# Shaping a nanobody against dihydroneopterin aldolase

The target is bacterial 7,8-dihydroneopterin aldolase, an enzyme of folate biosynthesis. The site is a patch of loops, helix and strand, where exposed backbone and nonpolar side chains lie among charged residues.

Target sequence: MHYRLKNIEVPAYIGVYESEKGLAQTLLINVDFFFDANKAALSDALEDTIDYSEIEALVRKVCLREHFQLLEKLHQVLIAAIEESFPQISELSVSLEKFPFESGSIILK

Starting nanobody: QVQLVESGGGLVQPGRSLRLSCAASGYSISDLPMAWYRQAPGKQRELVASIFPNGKAHYADSVKGRFTISRDNGKNTVYLQMNSLKPEDTAVYYCNVGGYNYWGQGTQVTVSS

Numbering is sequential along each chain, with no antibody scheme. All structures and binding effects described here are computed, and none is measured.

At the start, binder P33 in CDR1 rests against target Y13 and L64, and binder Y100 in CDR3 also meets that leucine. In CDR2, F52 lies against target Y13, E66 and H67, while H58 hydrogen-bonds to the backbone of target K21. From the framework, L47 covers target G22 and L23, and K64 forms a salt bridge with target E18, which also has the like charge of binder D61 nearby.

Each candidate makes one swap in the template, meaning the best design so far.

## CDR2 and CDR3 around target Y13 and G22

The first candidate swaps G to A at position 99, in CDR3, and is predicted to be harmless but no improvement. The glycine only grazes the target, whereas alanine settles against target P11 and L64 and makes a backbone hydrogen bond to target Y13. Other contacts appear, including a hydrogen bond from binder Y37 to the backbone of target G22, but binder H58 loses its bond to target K21. The gains and losses may cancel, and the template keeps glycine.

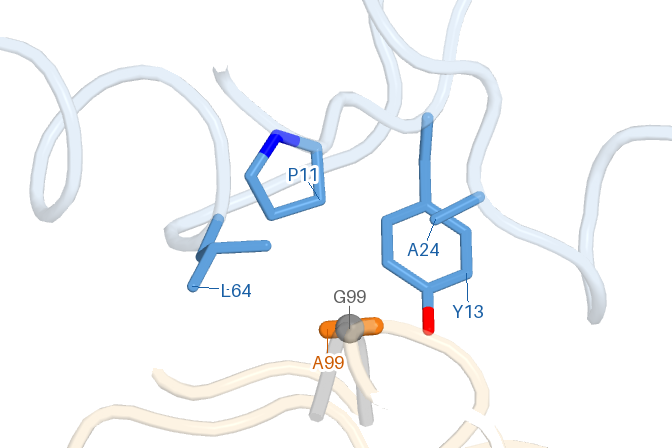
G to A at position 99, with the old residue in gray, the new side chain in orange and target P11, Y13, A24 and L64 in blue. Each close-up shows one of several predicted models, with close polar atoms joined by dashes; the text follows the consensus of the predictions, so the two can differ.

Swapping H to S at position 58, in CDR2, is predicted to destabilize the complex. Histidine lies along target K21 and G22 and bonds to the backbone of the lysine. Serine may be too short to do the same, but this candidate cannot be placed reliably on the target, so its contacts are unknown. Histidine stays.

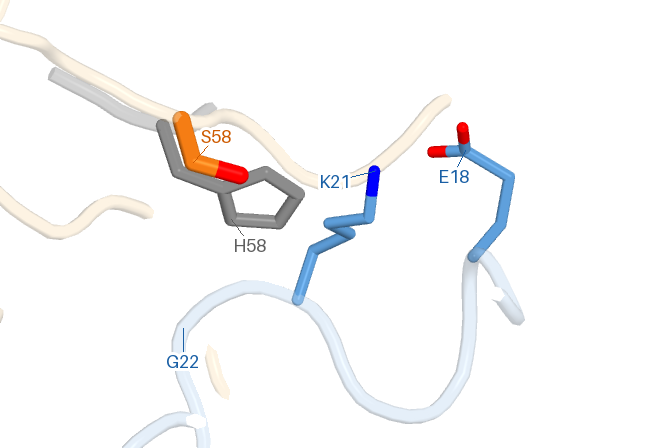
H to S at position 58, with target E18, K21 and G22.

Also in CDR2, F to R at position 52 is a predicted loss. Arginine keeps the ring's contacts with target Y13 and E66, gives up target H67 and hydrogen-bonds to the backbone of target R65. The nanobody shifts, gaining some contacts but losing the salt bridge to target E18, along with the contacts of binder L47 with target L23 and binder Y100 with target L64. Accommodating a long, charged side chain seems to cost more than it returns, and the swap is dropped.

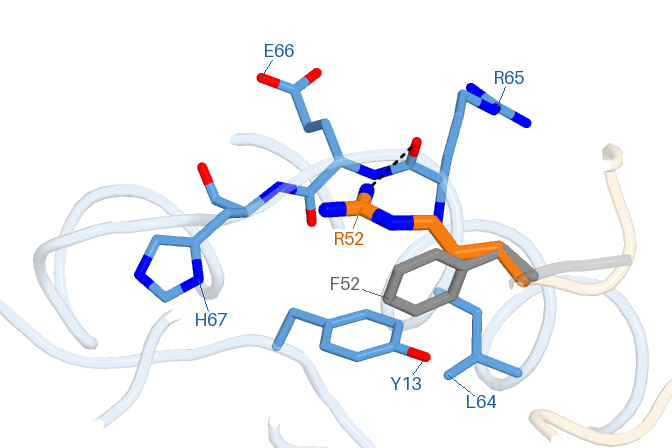
F to R at position 52, with the old binder laid onto the new pose beside target Y13, L64, R65, E66 and H67.

The next CDR2 swap, S to T at position 50, is predicted to stabilize the complex greatly. Serine hardly reaches target G22, while threonine sits against it and hydrogen-bonds to its backbone. Glycine has no side chain to shield its backbone, so a small polar residue can approach closely. Threonine's extra methyl group probably fills space there and helps orient the hydroxyl. This candidate becomes the template.

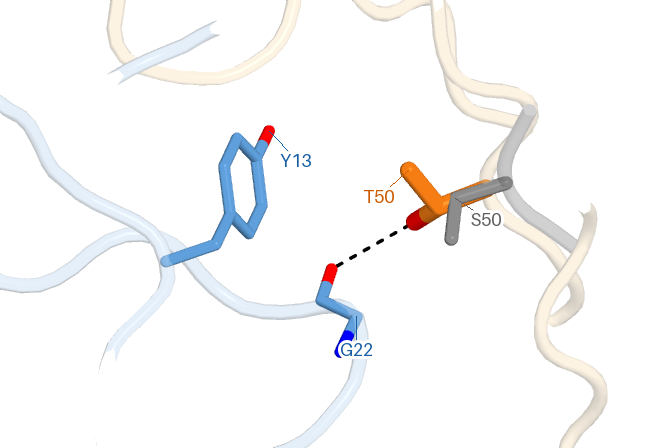
S to T at position 50, with target Y13 and G22.

On that template, H to N at position 58 is predicted to be harmful. Asparagine still touches target K21, but lacks histidine's backbone hydrogen bond and its contact with target G22. An amide can sometimes stand in for a histidine nitrogen, yet here it apparently lacks the reach or geometry. The template is unchanged.

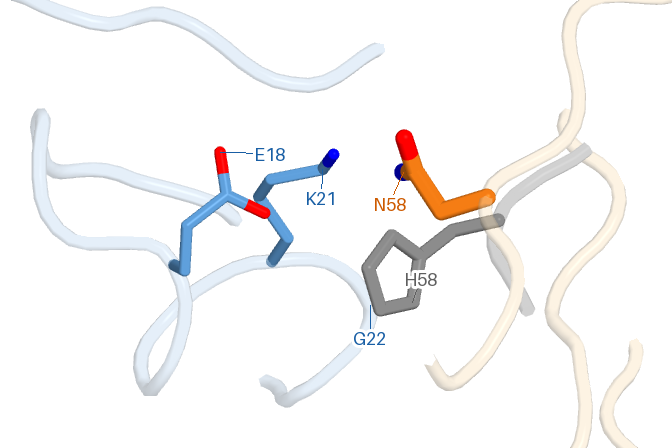
H to N at position 58, with target E18, K21 and G22.

## The CDRs along the target helix bearing L64

A large predicted loss follows from G to R at position 99. Where glycine only brushed the surface, arginine contacts target P11 and brings its positive charge close to target R60. Binder Y100 also comes away from target L64. Repulsion and crowding of CDR3 are both plausible causes, and the swap is discarded.

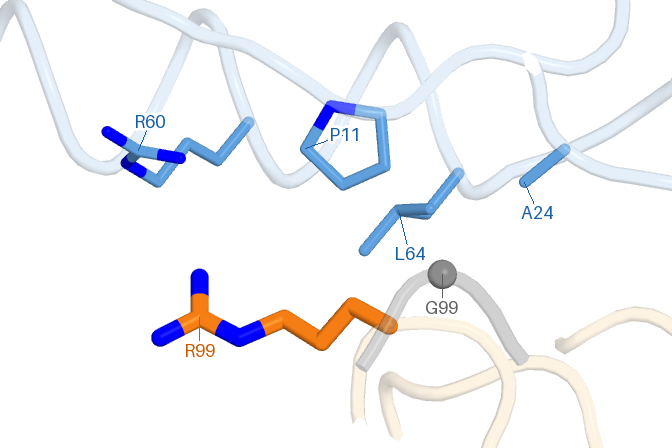
G to R at position 99, with target P11, A24, R60 and L64.

In CDR1, D to S at position 31 is predicted to be neutral. The template's aspartate forms a salt bridge with target K61, whereas serine makes no lasting contact, and binder F52 loses touch with target R65. The bridge seems to add little, as is common when water competes for surface charges. With nothing gained, the template retains D31.

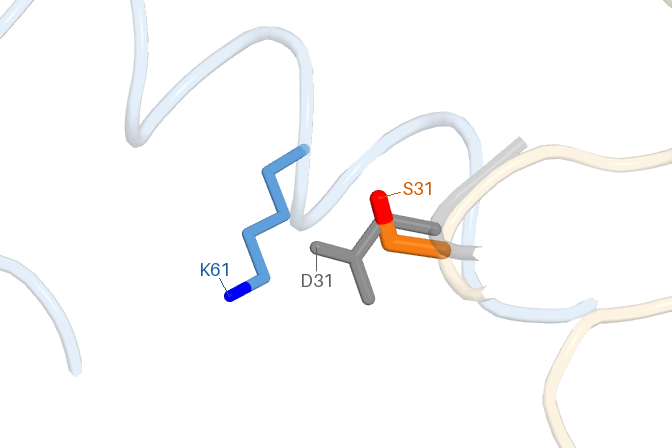
D to S at position 31, with target K61.

Changing G to E at position 98, in CDR3, is predicted to destabilize the complex severely. Glycine skims target Y13 and L64. Glutamate presses against that tyrosine, while binder F52 loses its contact with target R65. These changes alone do not explain so large an effect. The charge may be poorly hydrated beside the ring, or the loop may need glycine's flexibility. G98 remains.

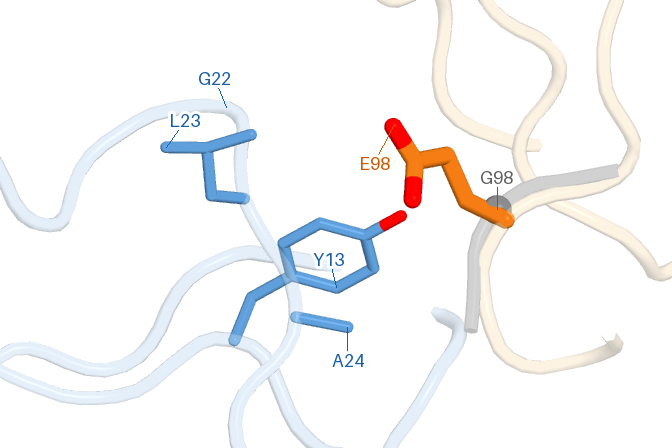
G to E at position 98, with target Y13, G22, L23 and A24.

Back in CDR2, F to L at position 52 is a predicted gain. In this template phenylalanine contacts target Y13, R65 and E66, and leucine contacts target Y13, E66 and H67. Its neighbors also engage: binder P53 reaches target L64, and binder N54 meets target E66 and forms a backbone-to-backbone hydrogen bond with target R65. Binder Y37 loses contact with target L23. A smaller side chain that is still nonpolar probably lets CDR2 settle closer to the end of the helix. L52 joins T50 in the template.

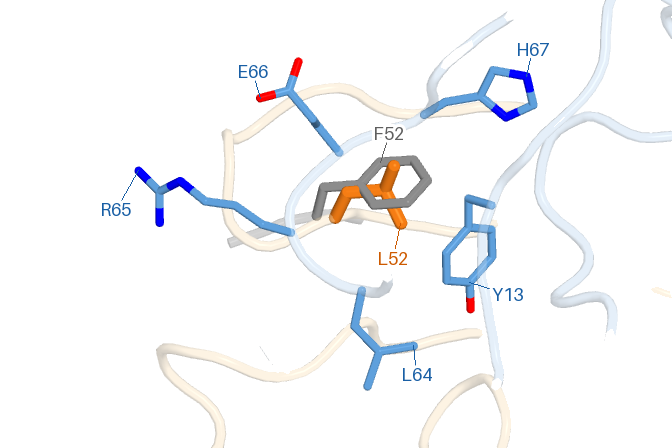
F to L at position 52, with target Y13, L64, R65, E66 and H67.

One residue along, P to I at position 53 is predicted to be harmful. Both side chains lie against target L64 and R65, but with isoleucine, binder N54 no longer touches target E66. Proline restricts the backbone, so it may hold the CDR2 turn in a shape that another nonpolar residue cannot maintain. The template keeps proline.

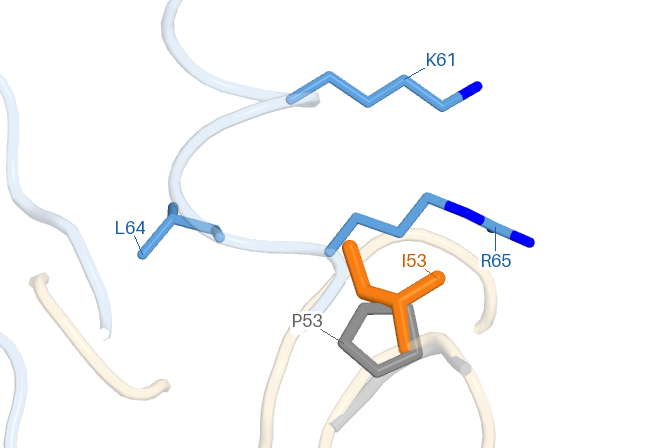
P to I at position 53, with target K61, L64 and R65.

The candidate with G to E at position 99 shows a predicted loss. Unlike glycine, glutamate makes firm contact with target P11, R60 and L64, including a salt bridge to the arginine. However, binder Y100 loses target L64, just as it does with arginine at position 99. Since alanine is tolerated, the likely lesson is that long side chains of either charge displace the tyrosine, and a complementary charge only softens the penalty. Glycine is retained.

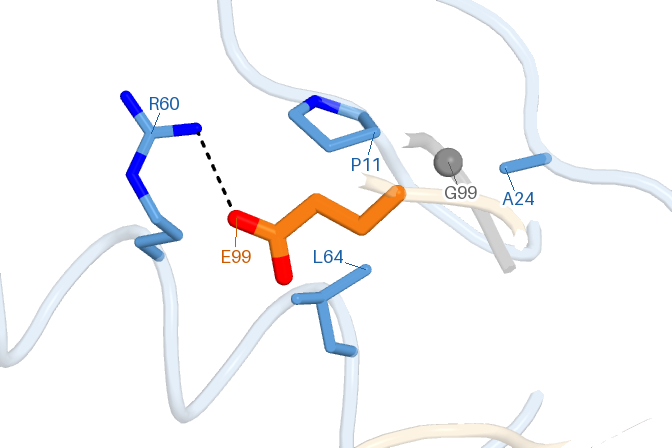
G to E at position 99, with target P11, A24, R60 and L64.

## CDR2 against the backbone of target K21 and G22

Swapping H to Q at position 58 is predicted to destabilize the complex. Glutamine preserves histidine's contacts with target K21 and G22, but not the hydrogen bond to the lysine's backbone. This suggests that covering the same surface is insufficient without a well-aimed polar group. The swap is not kept.

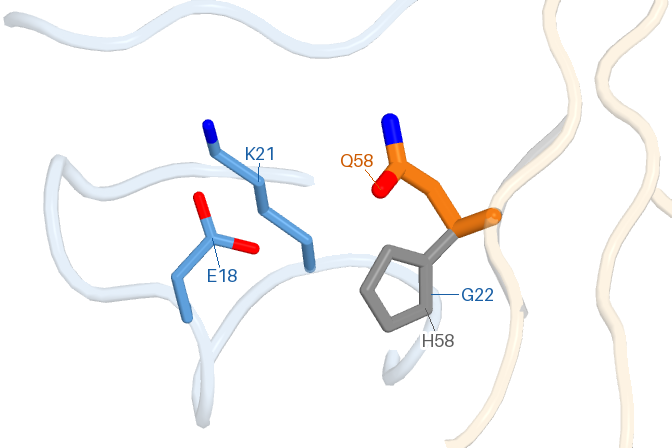
H to Q at position 58, with target E18, K21 and G22.

The swap of T to S at position 50 restores the starting residue and is a predicted loss. In this template serine does hydrogen-bond to the backbone of target G22, but it lacks threonine's snug fit against target Y13 and G22. Because the bond survives, the comparison points to a contribution from the methyl group itself. Threonine stays.

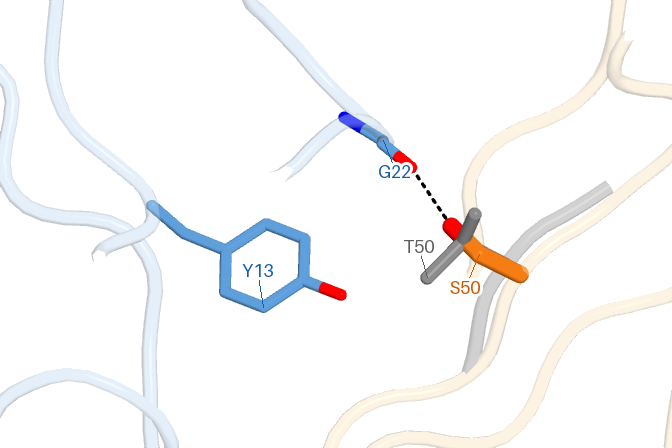
T to S at position 50, with target Y13 and G22.

With H to E at position 58, the predicted effect is harmful. Glutamate lies against target K21 and G22 without histidine's backbone hydrogen bond, and binder K64 loses its salt bridge with target E18. An added negative charge may disturb that pairing, though the missing hydrogen bond is the feature shared with asparagine and glutamine. The template holds on to H58.

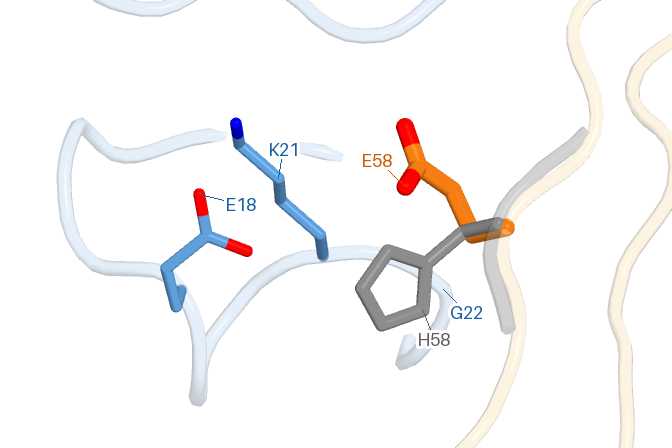
H to E at position 58, with target E18, K21 and G22.

Changing T to I at position 50 is predicted to destabilize the complex greatly. Isoleucine is branched like threonine and still contacts target Y13 and G22, but has no hydroxyl to bond to the glycine's backbone. The hydrogen bond from binder H58 to target K21 and the salt bridge from binder K64 to target E18 also disappear. The larger, nonpolar group probably leaves a backbone group unpaired and pushes this edge of the interface apart. The candidate is set aside.

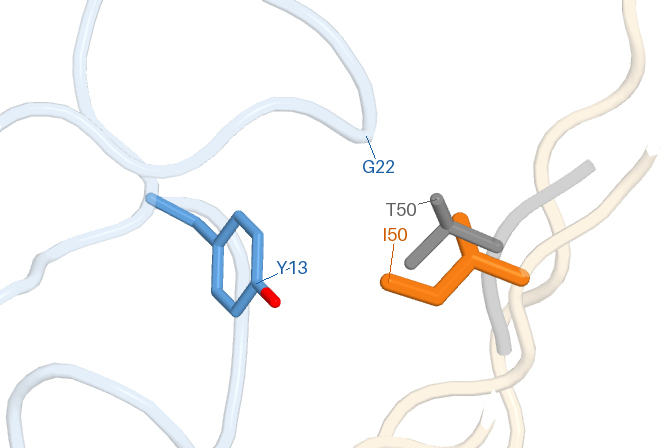
T to I at position 50, with target Y13 and G22.

The swap of T to F at position 50 brings a large predicted loss. No dependable arrangement of the complex emerges, so there are no new contacts to interpret. An aromatic ring is presumably too bulky for threonine's place beside target Y13 and G22, and it cannot supply the hydrogen bond. T50 is kept.

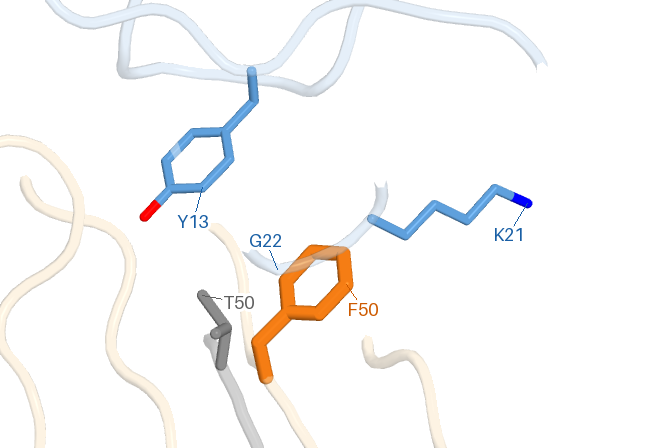
T to F at position 50, with target Y13, K21 and G22.

## The interface as a whole

The best design carries S to T at position 50 and F to L at position 52. It is predicted to form a far more stable complex than the starting nanobody, and its interface is modelled with confidence.

Final nanobody: QVQLVESGGGLVQPGRSLRLSCAASGYSISDLPMAWYRQAPGKQRELVATILPNGKAHYADSVKGRFTISRDNGKNTVYLQMNSLKPEDTAVYYCNVGGYNYWGQGTQVTVSS

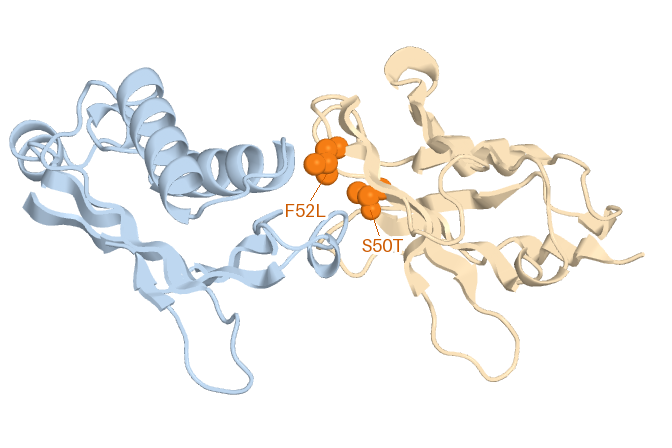
The whole final complex, with the target in pale blue, the binder in pale orange and the changed side chains, T50 and L52, as orange spheres.

The predictions favor a binder whose CDR2 fits closely against exposed target backbone. Binder position 50 does best with threonine, which offers a hydroxyl to target G22 and a little nonpolar bulk beside target Y13. Position 58 prefers histidine, the only residue tried there that is seen to bond to the backbone of target K21. Position 52 suits a medium-sized nonpolar side chain, followed by proline at 53, with binder N54 pairing backbone to backbone with target R65.

Around this core, the favored design keeps binder P33 and Y100 against target L64, binder L47 over target G22 and L23, and binder K64 paired with target E18. The salt bridge from binder D31 appears dispensable.

On the binder, the predictions argue against large nonpolar residues at position 50, arginine at 52, glutamate in place of glycine at 98, and long charged side chains at 99, where glycine or alanine fits. At this site they favor close fit and backbone hydrogen bonds over added charge.